# Reshaping a nanobody against a bacterial DUF5615 protein

The starting design was a 120-residue nanobody with no well-defined resting place on its target, a bacterial DUF5615 domain-containing protein. Nobody measured binding here: every structure and outcome is a computational prediction.

Target sequence: MKIVIDESVSYGLAEILRKAGYVVISIADTSSAGKHDEEIFQTVTENNAILITRDYHFTNPLRFPPDKTGGIIYIRHGNLTSAEEIDLVQKFLSLHSYSGFSRRLVTLYKGRVKIR

Starting nanobody: QVQLQESGGGLVQPGGSLRLSCAASGFTNSEAAMSWVRQAPGEGREWVSSISPYGNFYFYAKSVKGRFTIARDNVKNTLYLLMDSLKSDDTAVYYCAKYSYYNDRESWSWGQGTQVTVSS

Structure prediction before any mutation:
């Protein structure tokens, strides 16, 4: 199963996800606003991948429909350390099966989860 | 109906080891994420560890990382917690828990708990 992480997400997350058996595509370069987001989304849809991001733009279902993806995991928190962000994602993935969030928008906060 | 029964708790000295077991029924174990949660006297519940339905992803609380190991046997519908290098701070009732997210609601099914006491 493939995961795309964009530049907004902590570097250490990619290594942890790879050790868990995911194929991780790290997007480390930002070339231009808006067009970059569409290029990221195209990579996600072409790979039927899960997208993990802190960029709120990916929560707009008209621009970025979750049902064309393996699921969009949006980390909504302005004050997380890198370690807290990684723990939040690890906890979510340890508790939720792929079938439970595939093709849907997941919003992660410290202490709660919403799947739409 | 989901039923969870913990066992393997007891009294141990600091530095000792225990293996907790949780017999699960009423669901297919390979379809559910499973967790260990503990509650020390006078405290709230603390998340200890979780394992994904297929066992390919794990979570450990910082306080137990490197000392505890979660495992599952989906054929026997059994969840394990191997606890090494036990400390007095590990004294708690340990619960096996099944997590569900359904119809926009989170829910937990809990066992009865097994007491672990670490004392010198």
């Amino acid at each position: 199963m493939k995961i795309v992480i964009d530049e907004s997400v902590s570097y250490g997350l990619a290594e942890i996800l790879r050790k868990a058996g995911y194929v991780v595509i790290s997007i480390a370069d930002t070339s231009s606003a808006g067009k970059h987001d569409e290029e990221i989304f195209q990579t996600v849809t072409e790979n039927n991948a899960i997208l993990i991001t802190r960029d709120y733009h990916f929560t707009n279902p008209l621009r970025f429909p979750p049902d064309k993806t393996g699921g969009i995991i949006y980390i909504r928190h302005g004050n997380l350390t890198s370690a807290e962000e990684i723990d939040l994602v690890q906890k979510f993935l340890s508790l939720h099966s792929y079938s439970g969030f595939s093709r849907r928008l997941v919003t992660l906060y410290k202490g709660r989860v919403k799947i739409r | 109906q989901v039923q969870l029964q913990e066992s393997g708790g007891g009294l141990v000295q600091p530095g000792g080891s225990l293996r907790l077991s949780c017999a699960a029924s009423g669901f297919t174990n390979s379809e559910a994420a499973m967790s260990w949660v503990r509650q020390a006297p006078g405290e709230g519940r603390e998340w200890v560890s979780s394992i994904s339905p297929y066992g390919n992803f794990y979570f450990y609380a910082k306080s137990v990382k490197g000392r505890f190991t979660i495992a599952r046997d989906n054929v026997k519908n059994t969840l394990y917690l191997l606890m090494d290098s036990l400390k007095s701070d590990d004294t708690a009732v340990y619960y096996c828990a099944k997590y569900s997210y359904y119809n926009d609601r989170e829910s937990w099914s809990w066992g009865q708990g097994t007491q672990v006491t670490v004392s010198s």

Residues are numbered sequentially along each chain, not by an antibody scheme. Each mutant was built on and compared with the best design so far, called the template.

## Y101I

Y101I probably left the nanobody binding less tightly, according to the prediction. Isoleucine kept this CDR3 position hydrophobic but gave up tyrosine's ring and hydroxyl. Neither version docked convincingly, so no particular contact could be blamed.

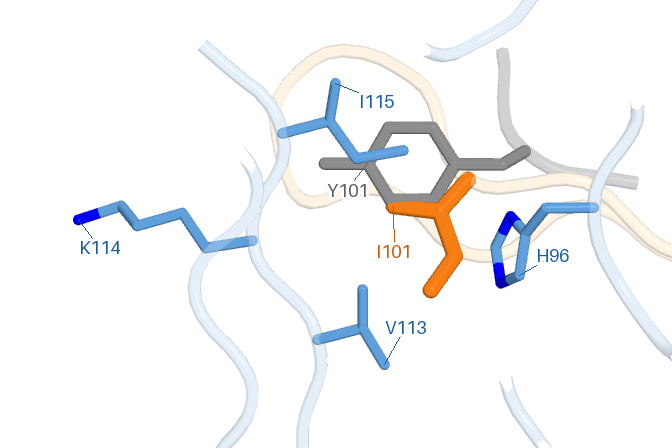
Y101I near target H96, V113, K114 and I115, with the old side chain gray, the new one orange and target residues blue. Throughout, dashed lines are the polar contacts of just the one model drawn; only those that persist from model to model count as bonds in the text.

## Y99S

In the computational screen, Y99S was predicted to weaken binding. Serine retained a hydroxyl at this CDR3 position, but with much less reach and packing surface. Both placements were too uncertain to show what had been lost.

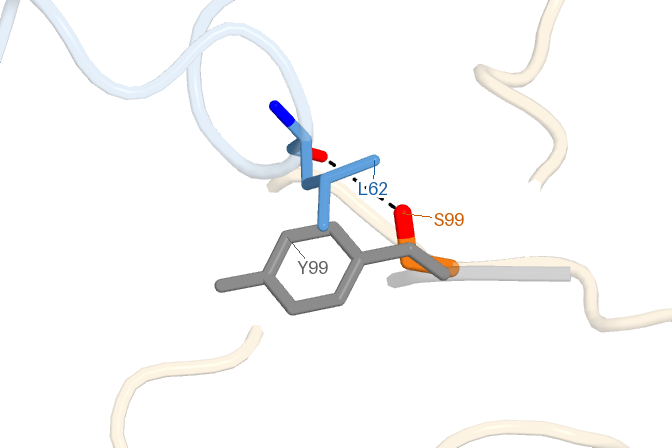
Y99S near target L62, with the old binder overlaid on the new pose.

## Y99N

Swapped into the template, Y99N impaired modelled binding. Again there were no dependable contacts to compare. Since serine and asparagine can both form hydrogen bonds, the results suggested that polarity alone could not replace tyrosine here.

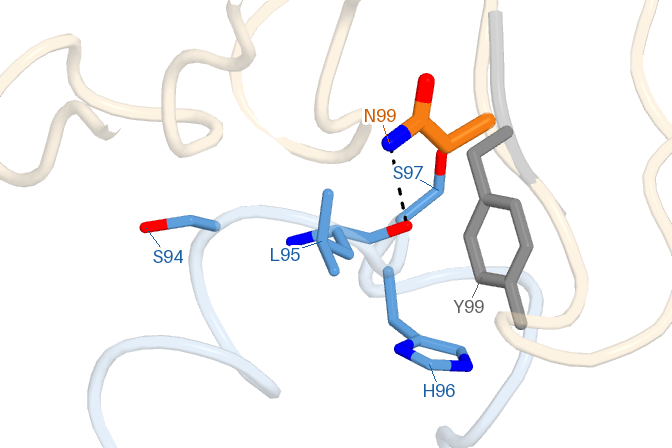
Y99N beside target S94, L95, H96 and S97, with the old binder overlaid on the new pose.

## S52N/Y101V

S52N/Y101V was expected to loosen the nanobody's hold. It put an amide in CDR2 and replaced a CDR3 ring with a small branched side chain. The binding geometry remained unresolved, and the effects of the substitutions could not be separated.

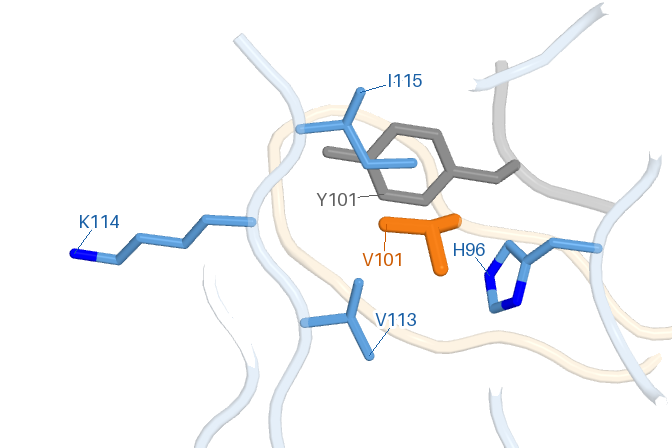
Y101V beside target H96, V113, K114 and I115.

## Y101F/D104L

The screen predicted weaker binding for Y101F/D104L. Removing a hydroxyl and a negative charge made CDR3 more hydrophobic while preserving the ring at 101. The nanobody still found no clear orientation, leaving the cause open.

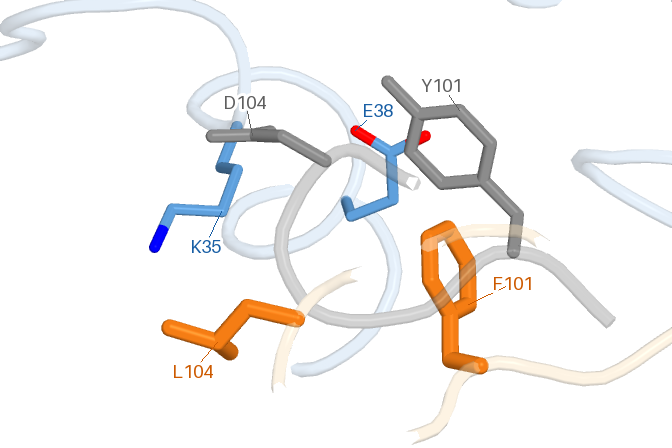
Y101F/D104L near target K35 and E38, with the old binder overlaid on the new pose.

## D104R

Introducing D104R did little to alter predicted binding. The mutant could be placed on the target, where its new CDR3 arginine only grazed target I115. Such a peripheral position might explain why reversing the charge mattered so little. The starting design remained the template.

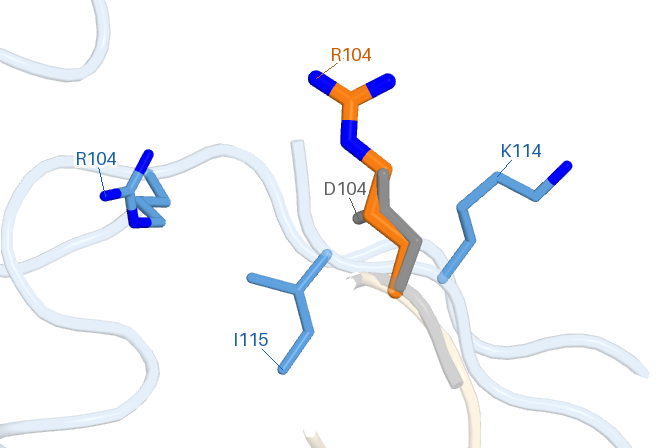
The binder's D104R substitution beside the target's own R104, K114 and I115.

## A33G/S52N

A33G/S52N left the nanobody binding more tightly in the prediction, and it became the template. Unlike the starting design, it had a defined position. In CDR2, N52 rested against target S94, and their backbones shared a hydrogen bond. In CDR1, G33 lightly brushed target L95.

Removing alanine's methyl group may have made room, while asparagine may have favored a loop shape suited to backbone pairing. Neither substitution was tested alone, so the credit belonged to the pair.

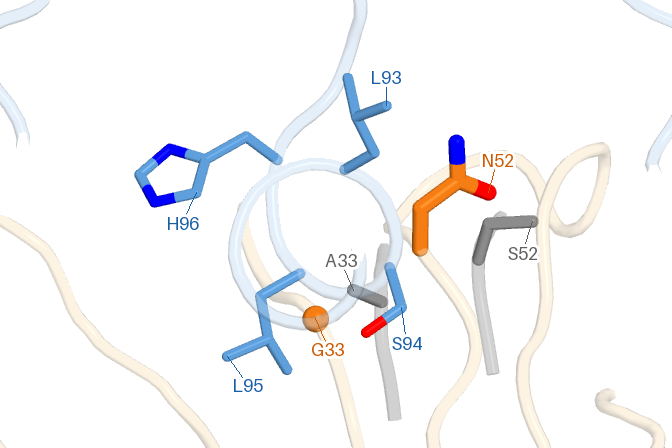
A33G/S52N beside target L93, S94, L95 and H96.

## E106D

E106D was predicted to weaken binding sharply. In the template's CDR3, E106 lay against target V113, whereas the mutant had no reliable placement. Aspartate keeps the charge but is a methylene shorter, which suggested that glutamate's reach mattered.

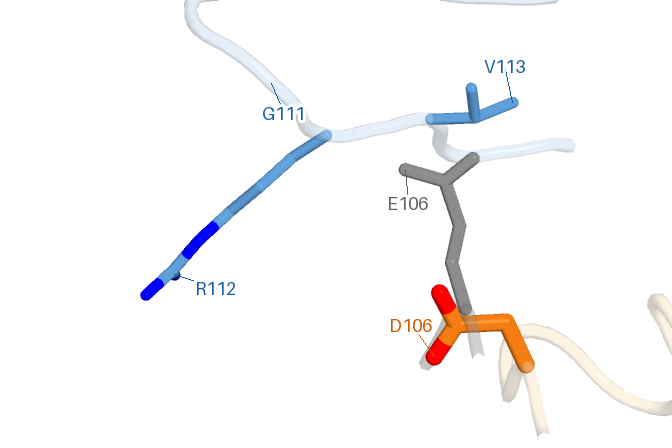
E106D near target G111, R112 and V113, with the mutant overlaid on the template's pose.

## Y101E

Placed in the template, Y101E severely impaired computed binding. Y101 had nestled against target H96, V113 and I115 and hydrogen-bonded to the backbone of V113 and I115. With glutamate, the docking became uncertain. A flexible, charged side chain was probably a poor substitute for a ring on this partly hydrophobic patch.

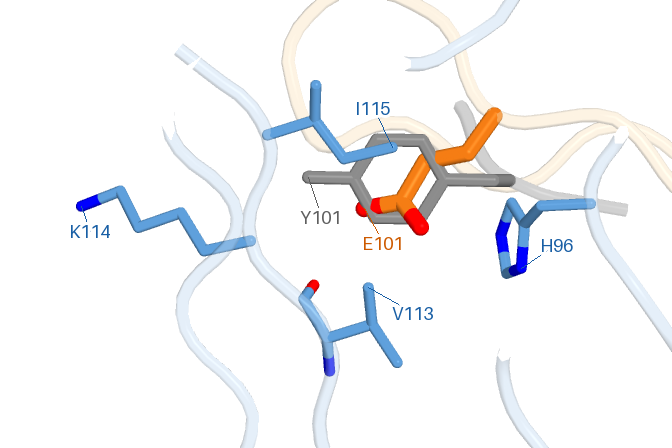
Y101E beside target H96, V113, K114 and I115.

## Y101V

On its own, Y101V was expected to leave the nanobody less tightly bound. Tyrosine's contacts with target H96, V113 and I115 gave way to an unresolved interface. Valine may have suited the hydrophobic surroundings better than glutamate, but its short side chain could not hydrogen-bond to the target's strand.

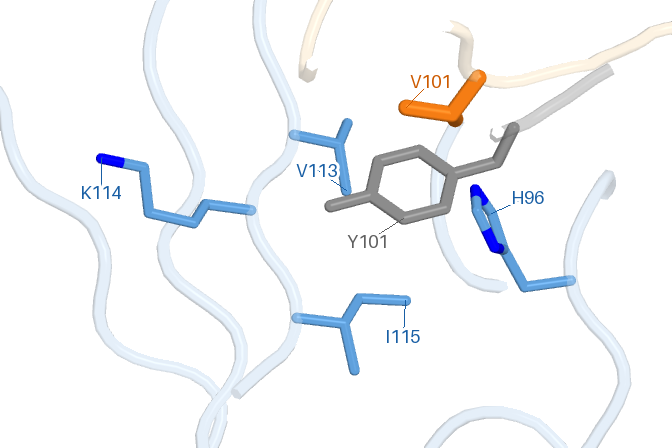
Y101V with target H96, V113, K114 and I115.

## N52F/Y101K

The screen predicted much weaker binding for N52F/Y101K. It changed both the CDR2 residue paired with target S94 and the CDR3 ring lying against target H96, V113 and I115. No convincing arrangement remained. Extra bulk at 52, a charged chain at 101 or both could have been responsible.

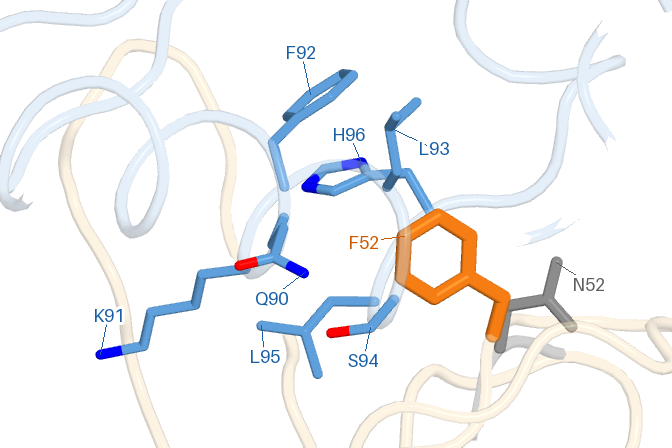
N52F along target Q90 through H96, with the mutant overlaid on the template's pose.

## E106R

Swapping in E106R greatly impaired predicted binding. Glutamate had leaned on target V113, but the arginine mutant could not be placed with confidence. Nearby target R112 and K114 might have repelled the positive charge. Together with E106D, this suggested that both shape and charge counted.

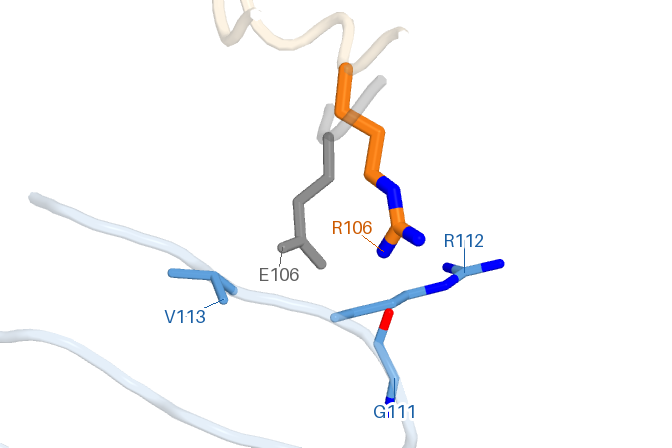
E106R near target G111, R112 and V113, with the mutant superimposed on the template's pose.

## N52M/F57W

N52M/F57W left the modelled nanobody far less tightly bound. In the template's CDR2, N52 paired with target S94, while F57 sat among target A20, Y22, L93 and S94. The mutant lost that defined fit. Tryptophan may have crowded the site, or methionine may have changed the loop's shape.

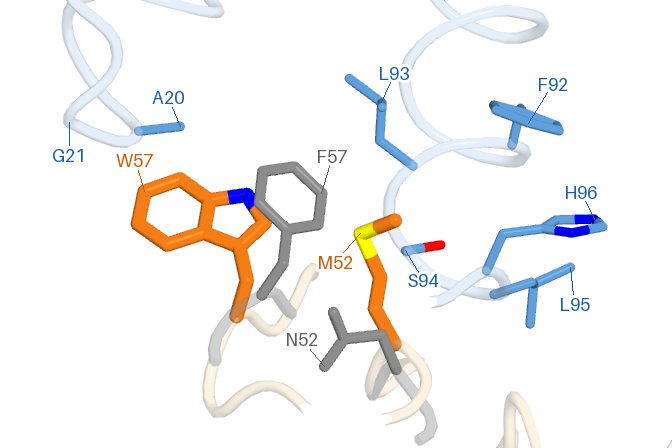
N52M/F57W near target A20, G21 and F92 through H96, with the mutant overlaid on the template's pose.

## Y54T/F59K

Y54T/F59K was predicted to weaken binding substantially. It removed the CDR2 rings that had met target S97 and Q90, respectively, and the interface became indistinct. Lost aromatic packing was a plausible cause, but the pair did not reveal which position mattered.

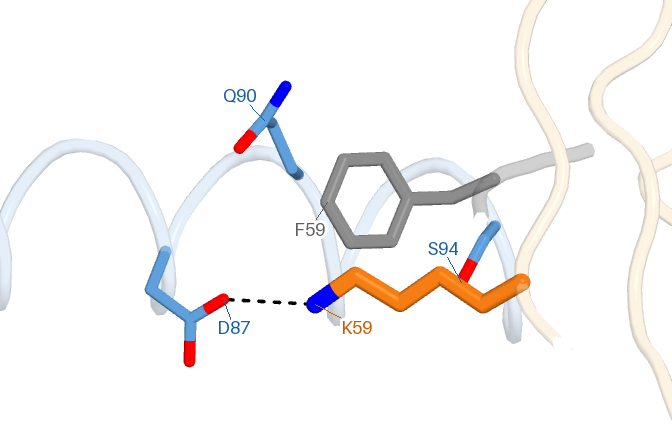
F59K beside target D87, Q90 and S94.

## Y54E

Introduced into the template, Y54E greatly boosted predicted binding. Glutamate preserved tyrosine's contact with target S97 and added a hydrogen bond to the backbone of target Y98. Nearby, binder I51 gained a backbone-to-backbone hydrogen bond with target S94.

Target Y98 lies where a loop enters a helix. Backbone NH groups are often exposed at such places and make good partners for a carboxylate, which may explain the gain. Y54E was carried forward with A33G/S52N.

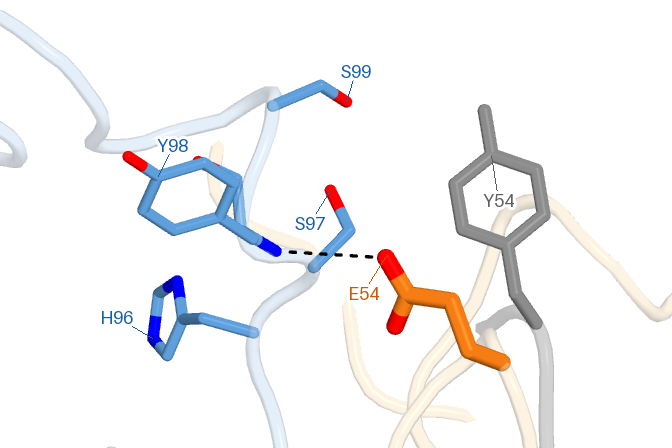
Y54E beside target H96, S97, Y98 and S99.

## F57D/Y101N

F57D/Y101N was expected to loosen binding drastically. In the updated template, F57 touched target L17, A20, Y22, Q90, L93 and S94. Y101 covered target H96, V113 and I115 and hydrogen-bonded to the I115 backbone. The mutant had no settled orientation, probably because small polar side chains could not supply the packing of one or both rings.

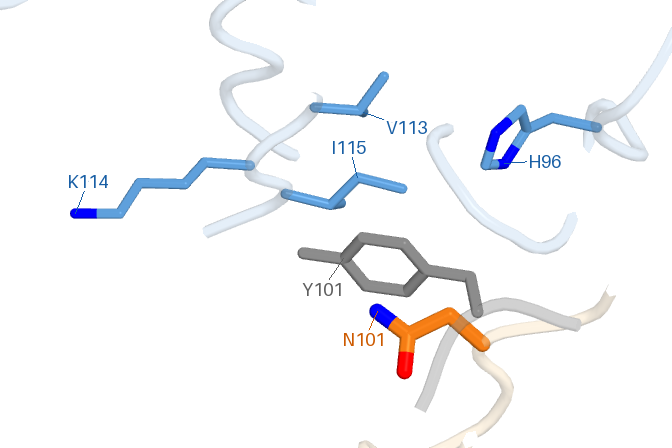
Y101N near target H96, V113, K114 and I115, with the mutant overlaid on the template's pose.

## Y58A

In the screen, Y58A was predicted to strengthen binding, and it joined the template. This CDR2 residue only skimmed target S94 both before and after, so its contacts did not explain the gain. Trimming a largely unused ring might have helped its neighbors F57 and F59 settle.

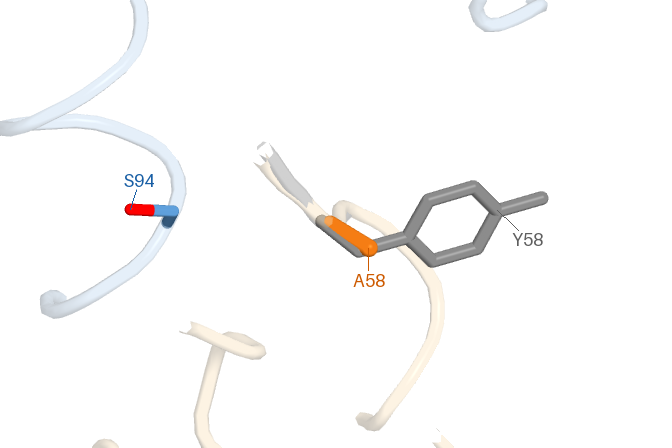
Y58A beside target S94.

## F57W/E106V

Added to the template, F57W/E106V badly impaired computed binding. F57 had fitted against target A20, Y22, Q90, L93 and S94, and E106 against target V113, but the mutant's placement was unreliable. An oversized ring or the loss of glutamate's reach and charge would each fit the earlier results, although neither substitution was isolated.

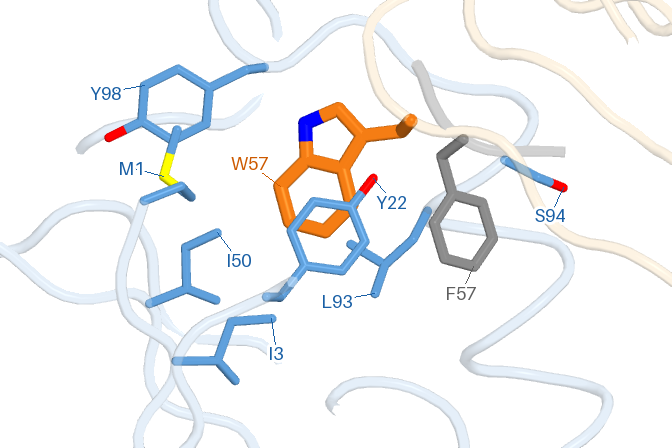
F57W among target M1, I3, Y22, I50, L93, S94 and Y98.

## M34Y/N52F

M34Y/N52F left the nanobody binding far less tightly in the prediction, and the template stayed unchanged. M34 in CDR1 had made only glancing contact with target L95, while N52 paired with the backbone of target S94. With rings at both positions, no clear complex emerged. Added bulk may have disturbed the nanobody's own packing or the close approach of CDR2.

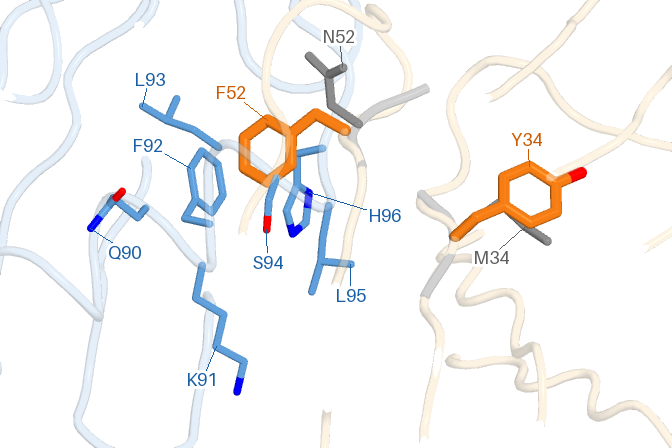
M34Y/N52F near target Q90 through H96, with the mutant overlaid on the template's pose.

## The final design: A33G/S52N/Y54E/Y58A

The best design in the series carried A33G/S52N/Y54E/Y58A. It ranked far above the start in predicted binding and had a confidently modelled interface.

Final sequence: QVQLQESGGGLVQPGGSLRLSCAASGFTNSEAGMSWVRQAPGEGREWVSSINPEGNFAFYAKSVKGRFTIARDNVKNTLYLLMDSLKSDDTAVYYCAKYSYYNDRESWSWGQGTQVTVSS

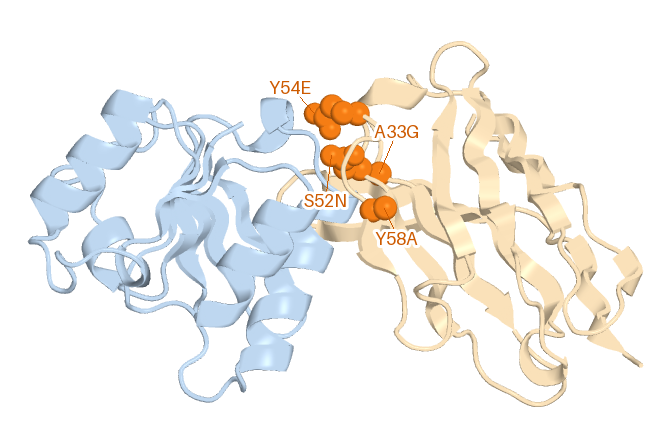
The whole final complex, with the target pale blue, the binder pale orange and side chains that differ from the start as orange spheres.

## What this target wants from a binder

The predictions favored a CDR2 that lay close along target S94 through Y98. Binder I51 and N52 formed backbone hydrogen bonds with target S94, while binder S50 met target S94 and L95, and binder P53 met target H96 and S97. Glutamate at 54, reaching the backbone of target Y98, gave the clearest gain from a single substitution. Asparagine at 52 was favored in combination with glycine at 33, and alanine was preferred to tyrosine at 58.

Aromatic side chains carried much of the remaining interface. Binder F57 occupied the patch around target A20, Y22 and L93, and binder F59 lay along target D87, Q90 and K91. From CDR3, Y99 and W108 covered target L95, with Y99 also hydrogen-bonding to target H96. Binder Y101 combined packing with hydrogen bonds to the backbone of target V113 and I115, while binder E106 also rested on V113.

The predictions therefore favored keeping tyrosine at 99 and 101 and glutamate at 106. They disfavored smaller or charged replacements for Y101, small polar ones for Y99, and shortening E106 or reversing its charge. Bulky hydrophobic residues at 52 and replacements for F57 or F59 also looked best avoided, although that evidence came only from paired substitutions.